# Substitutions in an antibody Fv against an HTH IS21-type domain-containing protein

The target was an HTH IS21-type domain-containing protein from Faecalibacterium sp. An77.

Target sequence, possibly a single domain of the protein: MIRSGLILMIKDLAGKGKSAYAIGQEIGISKNTARKYMEQADRQHGLKGVSKGSKLDPYKPQLNEWMGQGIFNCVVLLERLRELGYDGGMSILKAYVHPYRPAKAAPAIS

Starting Fv, numbered sequentially along each chain: VH: QVQLVQSGAELKKPGSSVKVSCKASGYTFTKHNMNWVKQAPGQGLEWIGRIRPADDRIHYNQDFKDKATLTVDKSTNTAYMELSSLRSEDTAVYYCARRPGIAITDWGQGTLVTVSS VL: DIQMTQSPSTLSASVGDRVTITCKASENVFMFGSWYQQKPGKAPKLLIYGISKLQTGVPSRFSGSGSGTDFTLTISSLQPDDFATYYCGQISVTSNTFGQGTKVEVK

In silico complex, binder last:
């Protein structure tokens, strides 16, 4: 199941001002499907305020994919991000990942 | 302001080796990956590998793991690529390239390595 | 092992034409797609990163769009300086891959 990861990607792109068409093109879904998830992301979005860009921003879609695969260990995630050129700290990463951690680890199903 | 200055052209015999240097300036050398890219005459770009200077973490293209050796000298802000057992198909322009994030932003001027009998 | 396929391989165009070059990736590259321009005897130059972000100093007639599996470089009105070879690129945790290149030449 990748619904929460997909919603996160759509929300990130929408927050950058991208249209449903642009989001659909970027993540490989139709504009109508992107619009559907944009509406769903708005309902699920907490009161997270507008933030300045962070060093993590270009890596968030990959992070969302890894979290959708059940990977939440920030030591593992940070090492992978280092390979992709992330030069930010663990604190930024933990802050991003924390809201998405499950209360308990779920069994992996592939 | 970022500059990558590579060593000069090399003319080599088959079976020999060559070490290409890439001196970096204008940024903190240890903060960013250094890539090496091959371009044979009339051909496209082929990634050789990258090295992270802070801890010498290296990834090689499998096609080059027995051909290329990547190193850095942090005291001189210089990256090196050594090619061993040179053959005619190793004739190419070789680039060093800095990747500070998700894309290569700076390229060296290229080093032509010619392998001929 | 991400493979990058560009189309077309060669494109003949005139000044003022809208030029579109596409890159298909064998796997989702997320935001890690980029476009480079190379002229004969010169090193490549970054044009677009993050699929759609214009690199500083690159003219606004260049744009990127698409997805992590199919992304596009567009030149809205081709200029004489734009006759060159264009490469898409991507990164992953373990590798970089380039497309085979698209030569844009004078019609």

All structures and binding effects described here were predicted by computation, and none was measured.

## Step 1: heavy R52V and heavy R57G

Two CDR-H2 arginines were replaced in the starting design, which served as the first template. Heavy R52 had formed a salt bridge with target E79, and heavy R57 with target E79 and E83. With heavy R52V and R57G, the Fv was predicted to bind much worse, and the template was kept.

The variant could not be placed reliably on the target, so its contacts were unknown. Neither valine nor glycine can pair with a carboxylate, making lost charge complementarity the likely cause, although the share of each substitution was unresolved.

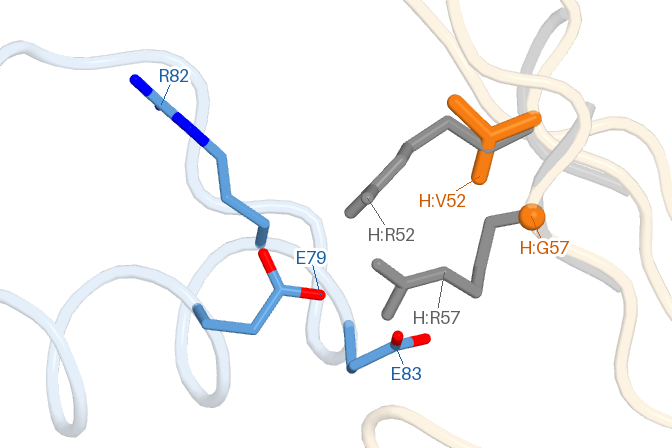
Heavy R52V and R57G are overlaid on the template's pose near target E79, R82 and E83, with old side chains in gray, new ones in orange and target residues in blue. The close-ups each come from a single predicted structure, whose polar contacts are dashed; the text follows the consensus of the predictions, so the two can differ.

## Step 2: heavy R99E and light F30G

Heavy R99E reversed the charge of a CDR-H3 residue that had hydrogen-bonded to the backbone of target E83 and L84. Light F30G removed a CDR-L1 ring that had rested against target P61, Q62 and E65. The modelled interaction became far weaker, and both substitutions were discarded.

No dependable binding geometry emerged. The new glutamate may have been repelled by the acidic surface around target E83, while glycine would give up the ring's packing and loosen the loop.

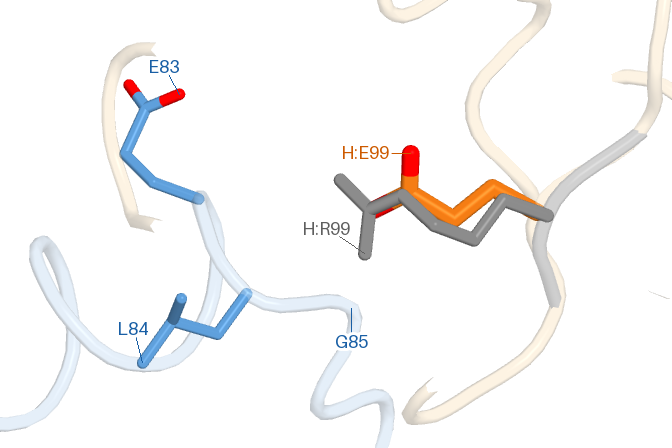
Heavy R99E is superposed on the template's pose with target E83, L84 and G85.

## Step 3: heavy P100T and light V93Q

This step combined heavy P100T in CDR-H3 with light V93Q in CDR-L3. The proline had only grazed target G85, whereas the valine had packed against target W66, E83 and L84. The pair was expected to hurt binding severely and was not retained.

The complex was too uncertain for contacts to be assigned. A polar amide probably suited the largely hydrophobic patch at target W66 and L84 poorly, but losing the proline could also have altered the shape of CDR-H3.

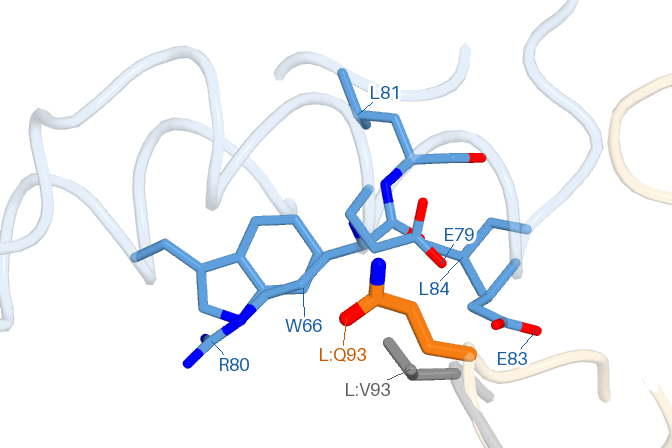
Light V93Q is overlaid on the template's pose beside target W66, E79, R80, L81, E83 and L84.

## Step 4: light F32E

Light F32E changed a single CDR-L1 residue, whose ring had lain against target Y59, Q62 and L84. It was predicted to impair binding greatly, so the phenylalanine stayed.

Although the variant had no trustworthy pose, the loss could be assigned to this one position. The target's tyrosine and leucine offer a nonpolar surface, where a glutamate would presumably shed water without gaining a compensating charge partner.

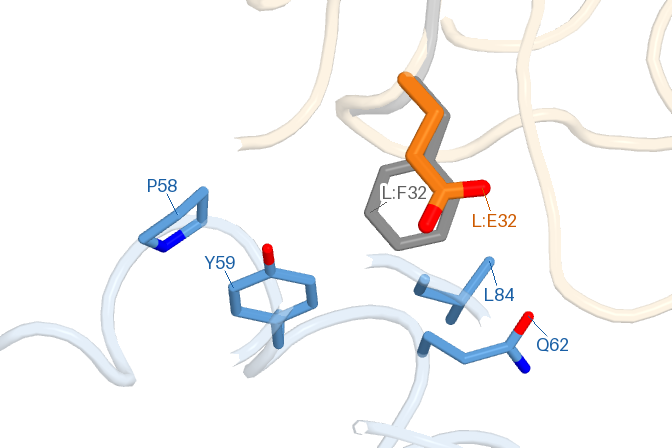
Light F32E is laid onto the template's pose with target P58, Y59, Q62 and L84.

## Step 5: heavy R52I and light S92Q

Heavy R52I replaced the arginine paired with target E79, and light S92Q enlarged a CDR-L3 residue in marginal contact with target E83 and L84. Much worse binding was predicted, leaving the template unchanged.

New contacts could not be read with confidence. As in step 1, a branched hydrophobic residue at heavy position 52 could not supply the salt bridge. Crowding by the glutamine was another possible cause.

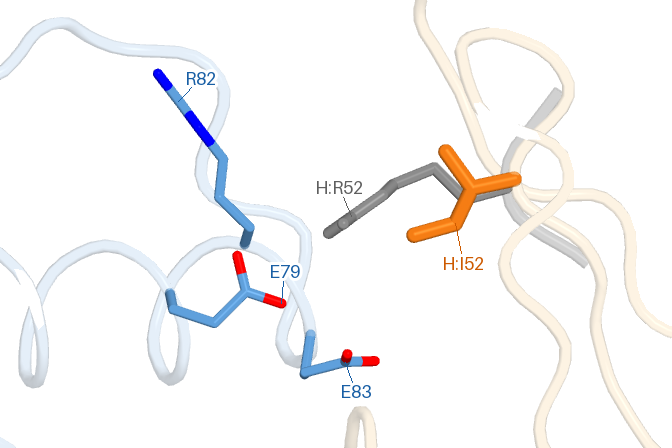
Heavy R52I is superposed on the template's pose near target E79, R82 and E83.

## Step 6: light F30Y and light S92V

Light F30Y added a hydroxyl to the ring lying on target P61, Q62 and E65. Light S92V replaced the serine at the fringe of target E83 and L84. Together they made the modelled interaction much weaker, and neither was adopted.

The Fv's position on the target was unresolved, and the earlier contacts did not explain so large a loss from such modest changes. Both variants that altered light S92 fared badly, which might reflect a need for a small residue there, but each carried a second substitution.

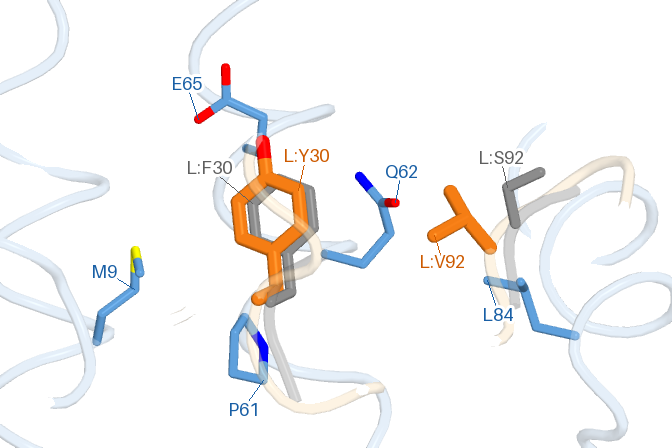
Light F30Y and S92V are overlaid on the template's pose with target M9, P61, Q62, E65 and L84.

## Step 7: heavy R99Q and light I91V

Heavy R99Q neutralized the residue that had hydrogen-bonded to the backbone of target E83 and L84, while light I91V shortened a CDR-L3 side chain resting on target L84. This variant was predicted to bind better and became the template.

Heavy Q99 only brushed target E83, L84 and G85, and light V91 still packed against target L84. Elsewhere, heavy H32 gained a hydrogen bond to target D87, heavy N33 bonded to the backbone of target R82, and heavy R52 packed against that same arginine. The smaller side chains may have let the heavy chain settle closer, though neither substitution could be credited alone.

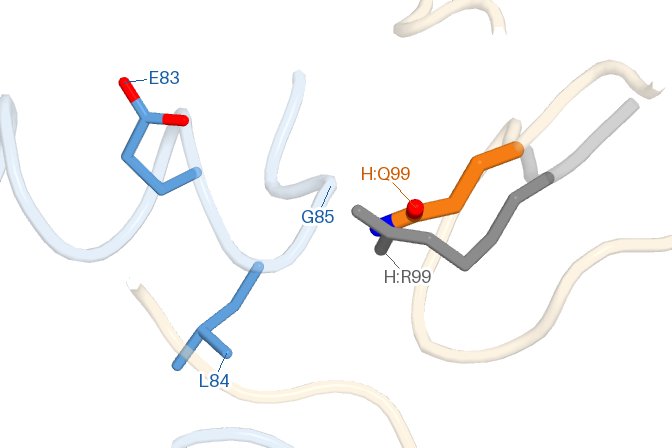
Heavy R99Q is shown with target E83, L84 and G85.

## Step 8: heavy R50S and light V93L

Heavy R50S removed a CDR-H2 arginine that had formed a salt bridge with target E83. Light V93L lengthened the side chain nestled against target W66, E83 and L84. The combination was expected to hurt considerably and was set aside.

No reliable interface was obtained. Serine could not replace the arginine's charge, and leucine, despite being hydrophobic, may have been too large for the valine's site.

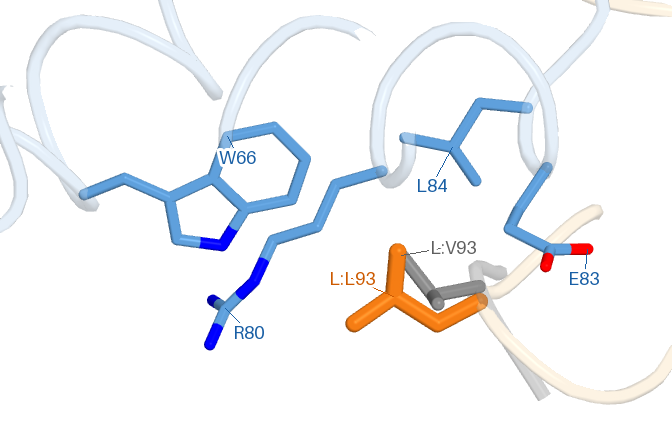
Light V93L is shown beside target W66, R80, E83 and L84.

## Step 9: heavy R50V and light V91T

Heavy R50V replaced the same partner of target E83, and light V91T introduced a hydroxyl where valine had touched target L84. The modelled interaction weakened sharply, so the template from step 7 remained.

The variant's contacts could not be established. Loss of the salt bridge was again a plausible cause, possibly compounded by a polar group facing the target's leucine.

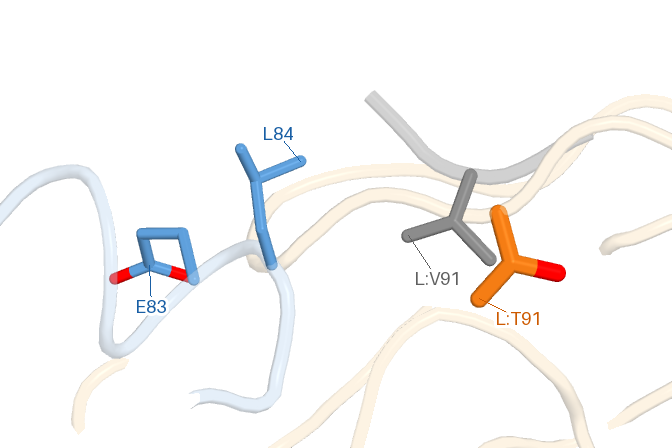
Light V91T is laid onto the template's pose near target E83 and L84.

## Step 10: heavy H32Y

In CDR-H1, heavy H32 had both hydrogen-bonded to and packed against target D87. The substitution H32Y was predicted to impair binding and was not carried forward.

Tyrosine kept both kinds of contact with target D87, so the contacts did not account for the decline. Its larger ring may simply have fitted less comfortably.

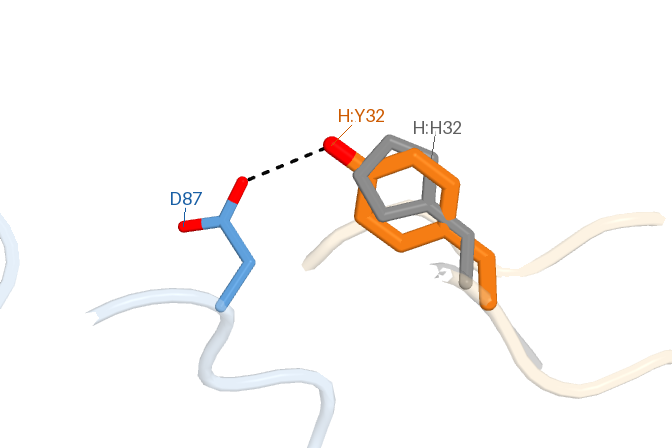
Heavy H32Y is shown with target D87.

## Step 11: heavy R57L and light F30R

Heavy R57L replaced an arginine paired with target E79, and light F30R put an arginine where phenylalanine had covered target P61, Q62 and E65. The resulting Fv was predicted to bind far worse, and the template stood.

Its binding mode was uncertain. Any attraction between the new arginine and target E65 apparently did not offset the removal of a salt bridge and an aromatic surface.

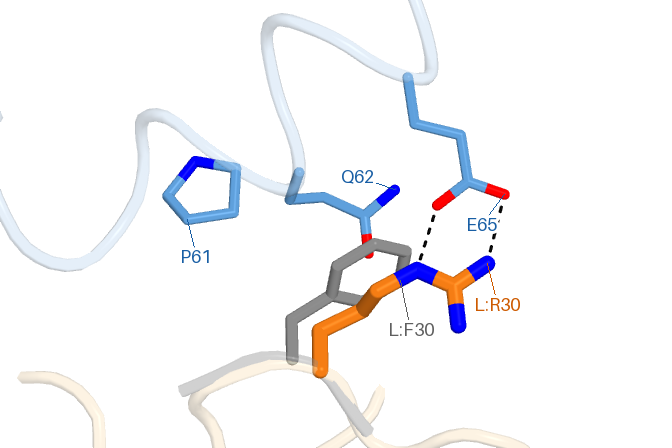
Light F30R is shown near target P61, Q62 and E65.

## Step 12: light M31E and light V91I

Light M31E placed a charge at a CDR-L1 position that had contacted target P58 and P61. Light V91I restored the original isoleucine where valine had packed against target L84. The modelled interaction grew stronger, and this design became the template.

Light E31 retained contact with target P58 only, and light I91 lay against target L84. Heavy R50 and H59 gained packing against target E83, and heavy Q99 formed a hydrogen bond to its backbone. The larger isoleucine may have improved the fit around target E83 and L84, but its effect was not isolated from that of the glutamate, which showed no salt bridge.

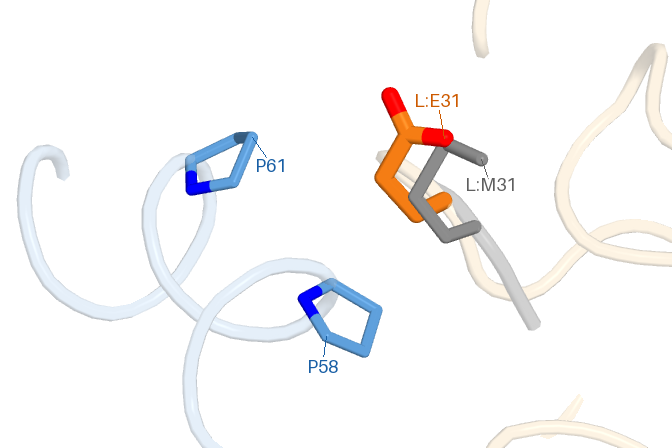
Light M31E is shown with target P58 and P61.

## Step 13: heavy R50L

Heavy R50L was made alone, replacing the arginine that had packed against target E83 and paired with its carboxylate. A large impairment of binding was predicted, and the arginine was retained.

Leucine made only glancing contact with target E83, and heavy Q99 lost its hydrogen bond to that residue's backbone. This isolated heavy R50 as important and suggested that hydrophobic bulk could not stand in for its charge and reach, consistent with steps 8 and 9.

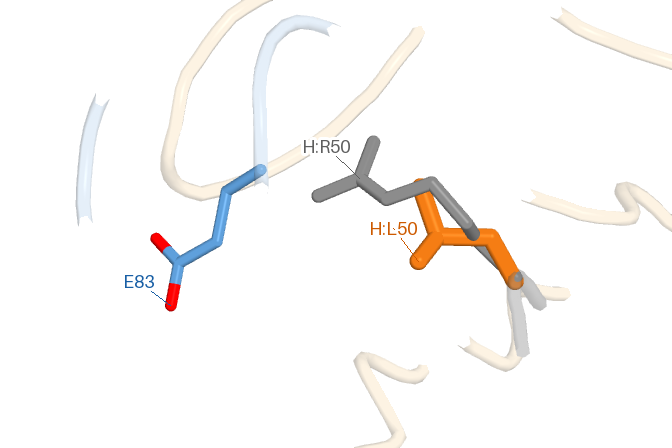
Heavy R50L is shown beside target E83.

## Step 14: heavy P100Y and light E31V

Heavy P100Y replaced the proline skirting target G85 and D87, while light E31V replaced the glutamate resting on target P58. These substitutions were expected to hurt a great deal, and both were dropped.

No convincing pose was found. Both variants lacking heavy P100 did poorly despite its sparse contacts, suggesting a role in shaping CDR-H3. It was never changed alone, however, and the valine may have contributed here.

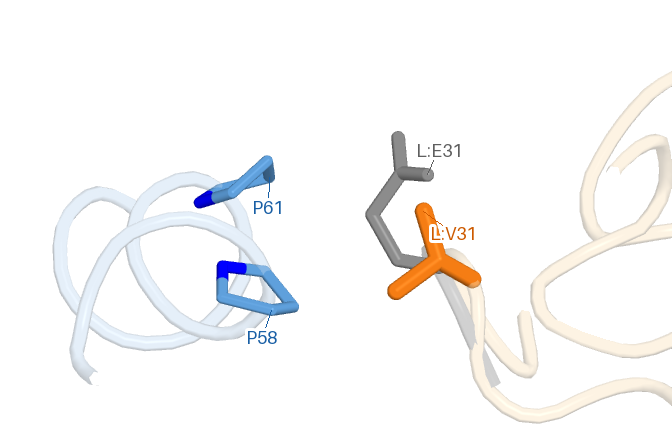
Light E31V is shown near target P58 and P61.

## Step 15: heavy D55N

Heavy D55N converted a CDR-H2 aspartate, which had sat close to the likewise negative target E79, into a neutral amide. It was predicted to improve binding and was incorporated into the template.

Heavy N55 scarcely contacted target E79, so the gain probably came from relieving repulsion while preserving side-chain size. Heavy R52 now lay near the positive charge of target R82, an apparently tolerable cost.

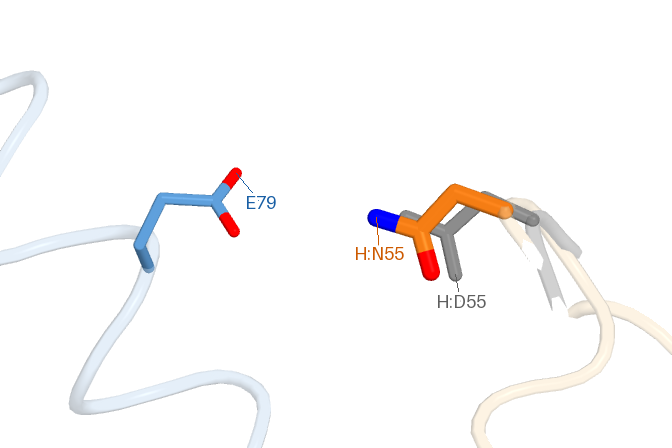
Heavy D55N is shown with target E79.

## Step 16: heavy R50P

Heavy R50P exchanged the arginine that had packed against and charge-paired with target E83 for proline. The modelled interaction got weaker, and the template was kept.

Proline made no persistent contact with the target. Heavy N33 and Q99 lost their hydrogen bonds to the backbone of target E83, and light V93 no longer packed against that glutamate. The arginine thus seemed to hold target E83 in place for its other partners, although proline may also have distorted the antibody's backbone.

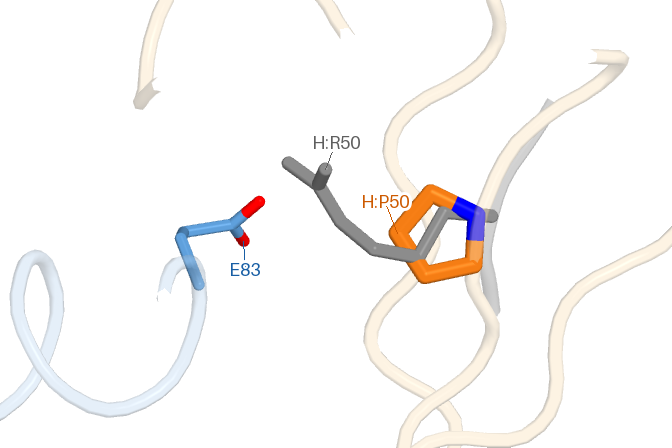
Heavy R50P is shown near target E83.

## Heavy D55N, heavy R99Q and light M31E combined

The best design was the template from step 15: VH: QVQLVQSGAELKKPGSSVKVSCKASGYTFTKHNMNWVKQAPGQGLEWIGRIRPANDRIHYNQDFKDKATLTVDKSTNTAYMELSSLRSEDTAVYYCARQPGIAITDWGQGTLVTVSS VL: DIQMTQSPSTLSASVGDRVTITCKASENVFEFGSWYQQKPGKAPKLLIYGISKLQTGVPSRFSGSGSGTDFTLTISSLQPDDFATYYCGQISVTSNTFGQGTKVEVK

It differed from the start by heavy D55N, heavy R99Q and light M31E, since light position 91 had reverted to isoleucine. It was predicted to bind far better than the starting Fv, and its interface was modelled with moderate confidence.

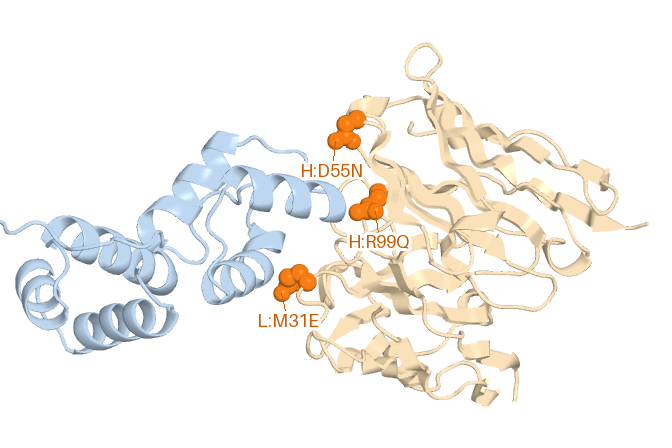
The whole final complex is shown with the target in pale blue, the Fv in pale orange and the side chains that differ from the start as orange spheres.

The predictions favored a heavy chain that met target E79 and E83 with long, positive side chains. Heavy R50 paired with target E83, heavy R57 with target E79, and heavy R52 with both. Every variant lacking one of these arginines was predicted to bind worse, although only heavy R50 was tested alone. Polar residues completed this region: heavy H59 hydrogen-bonded to target E83, and heavy N33 and Q99 bonded to the target backbone there.

The neighboring surface called for aromatic and aliphatic side chains. Light F32 covered target Y59, Q62 and L84, and light F30 lay on target P61, Q62 and E65. Light I91 and V93 met target L84, with the valine also reaching target W66, R80 and E83. Heavy I102, which was never varied, rested on target P58 and Y59.

The predictions disfavored a negative charge at heavy position 55, glutamate in place of light F32, and tyrosine in place of heavy H32. On the weaker evidence of paired substitutions, they also argued against altering heavy P100 or light F30, S92 and V93. Overall, they favored arginines facing the target's E79 and E83, neutral amides beside those arginines, and closely fitted nonpolar side chains over target Y59, W66 and L84.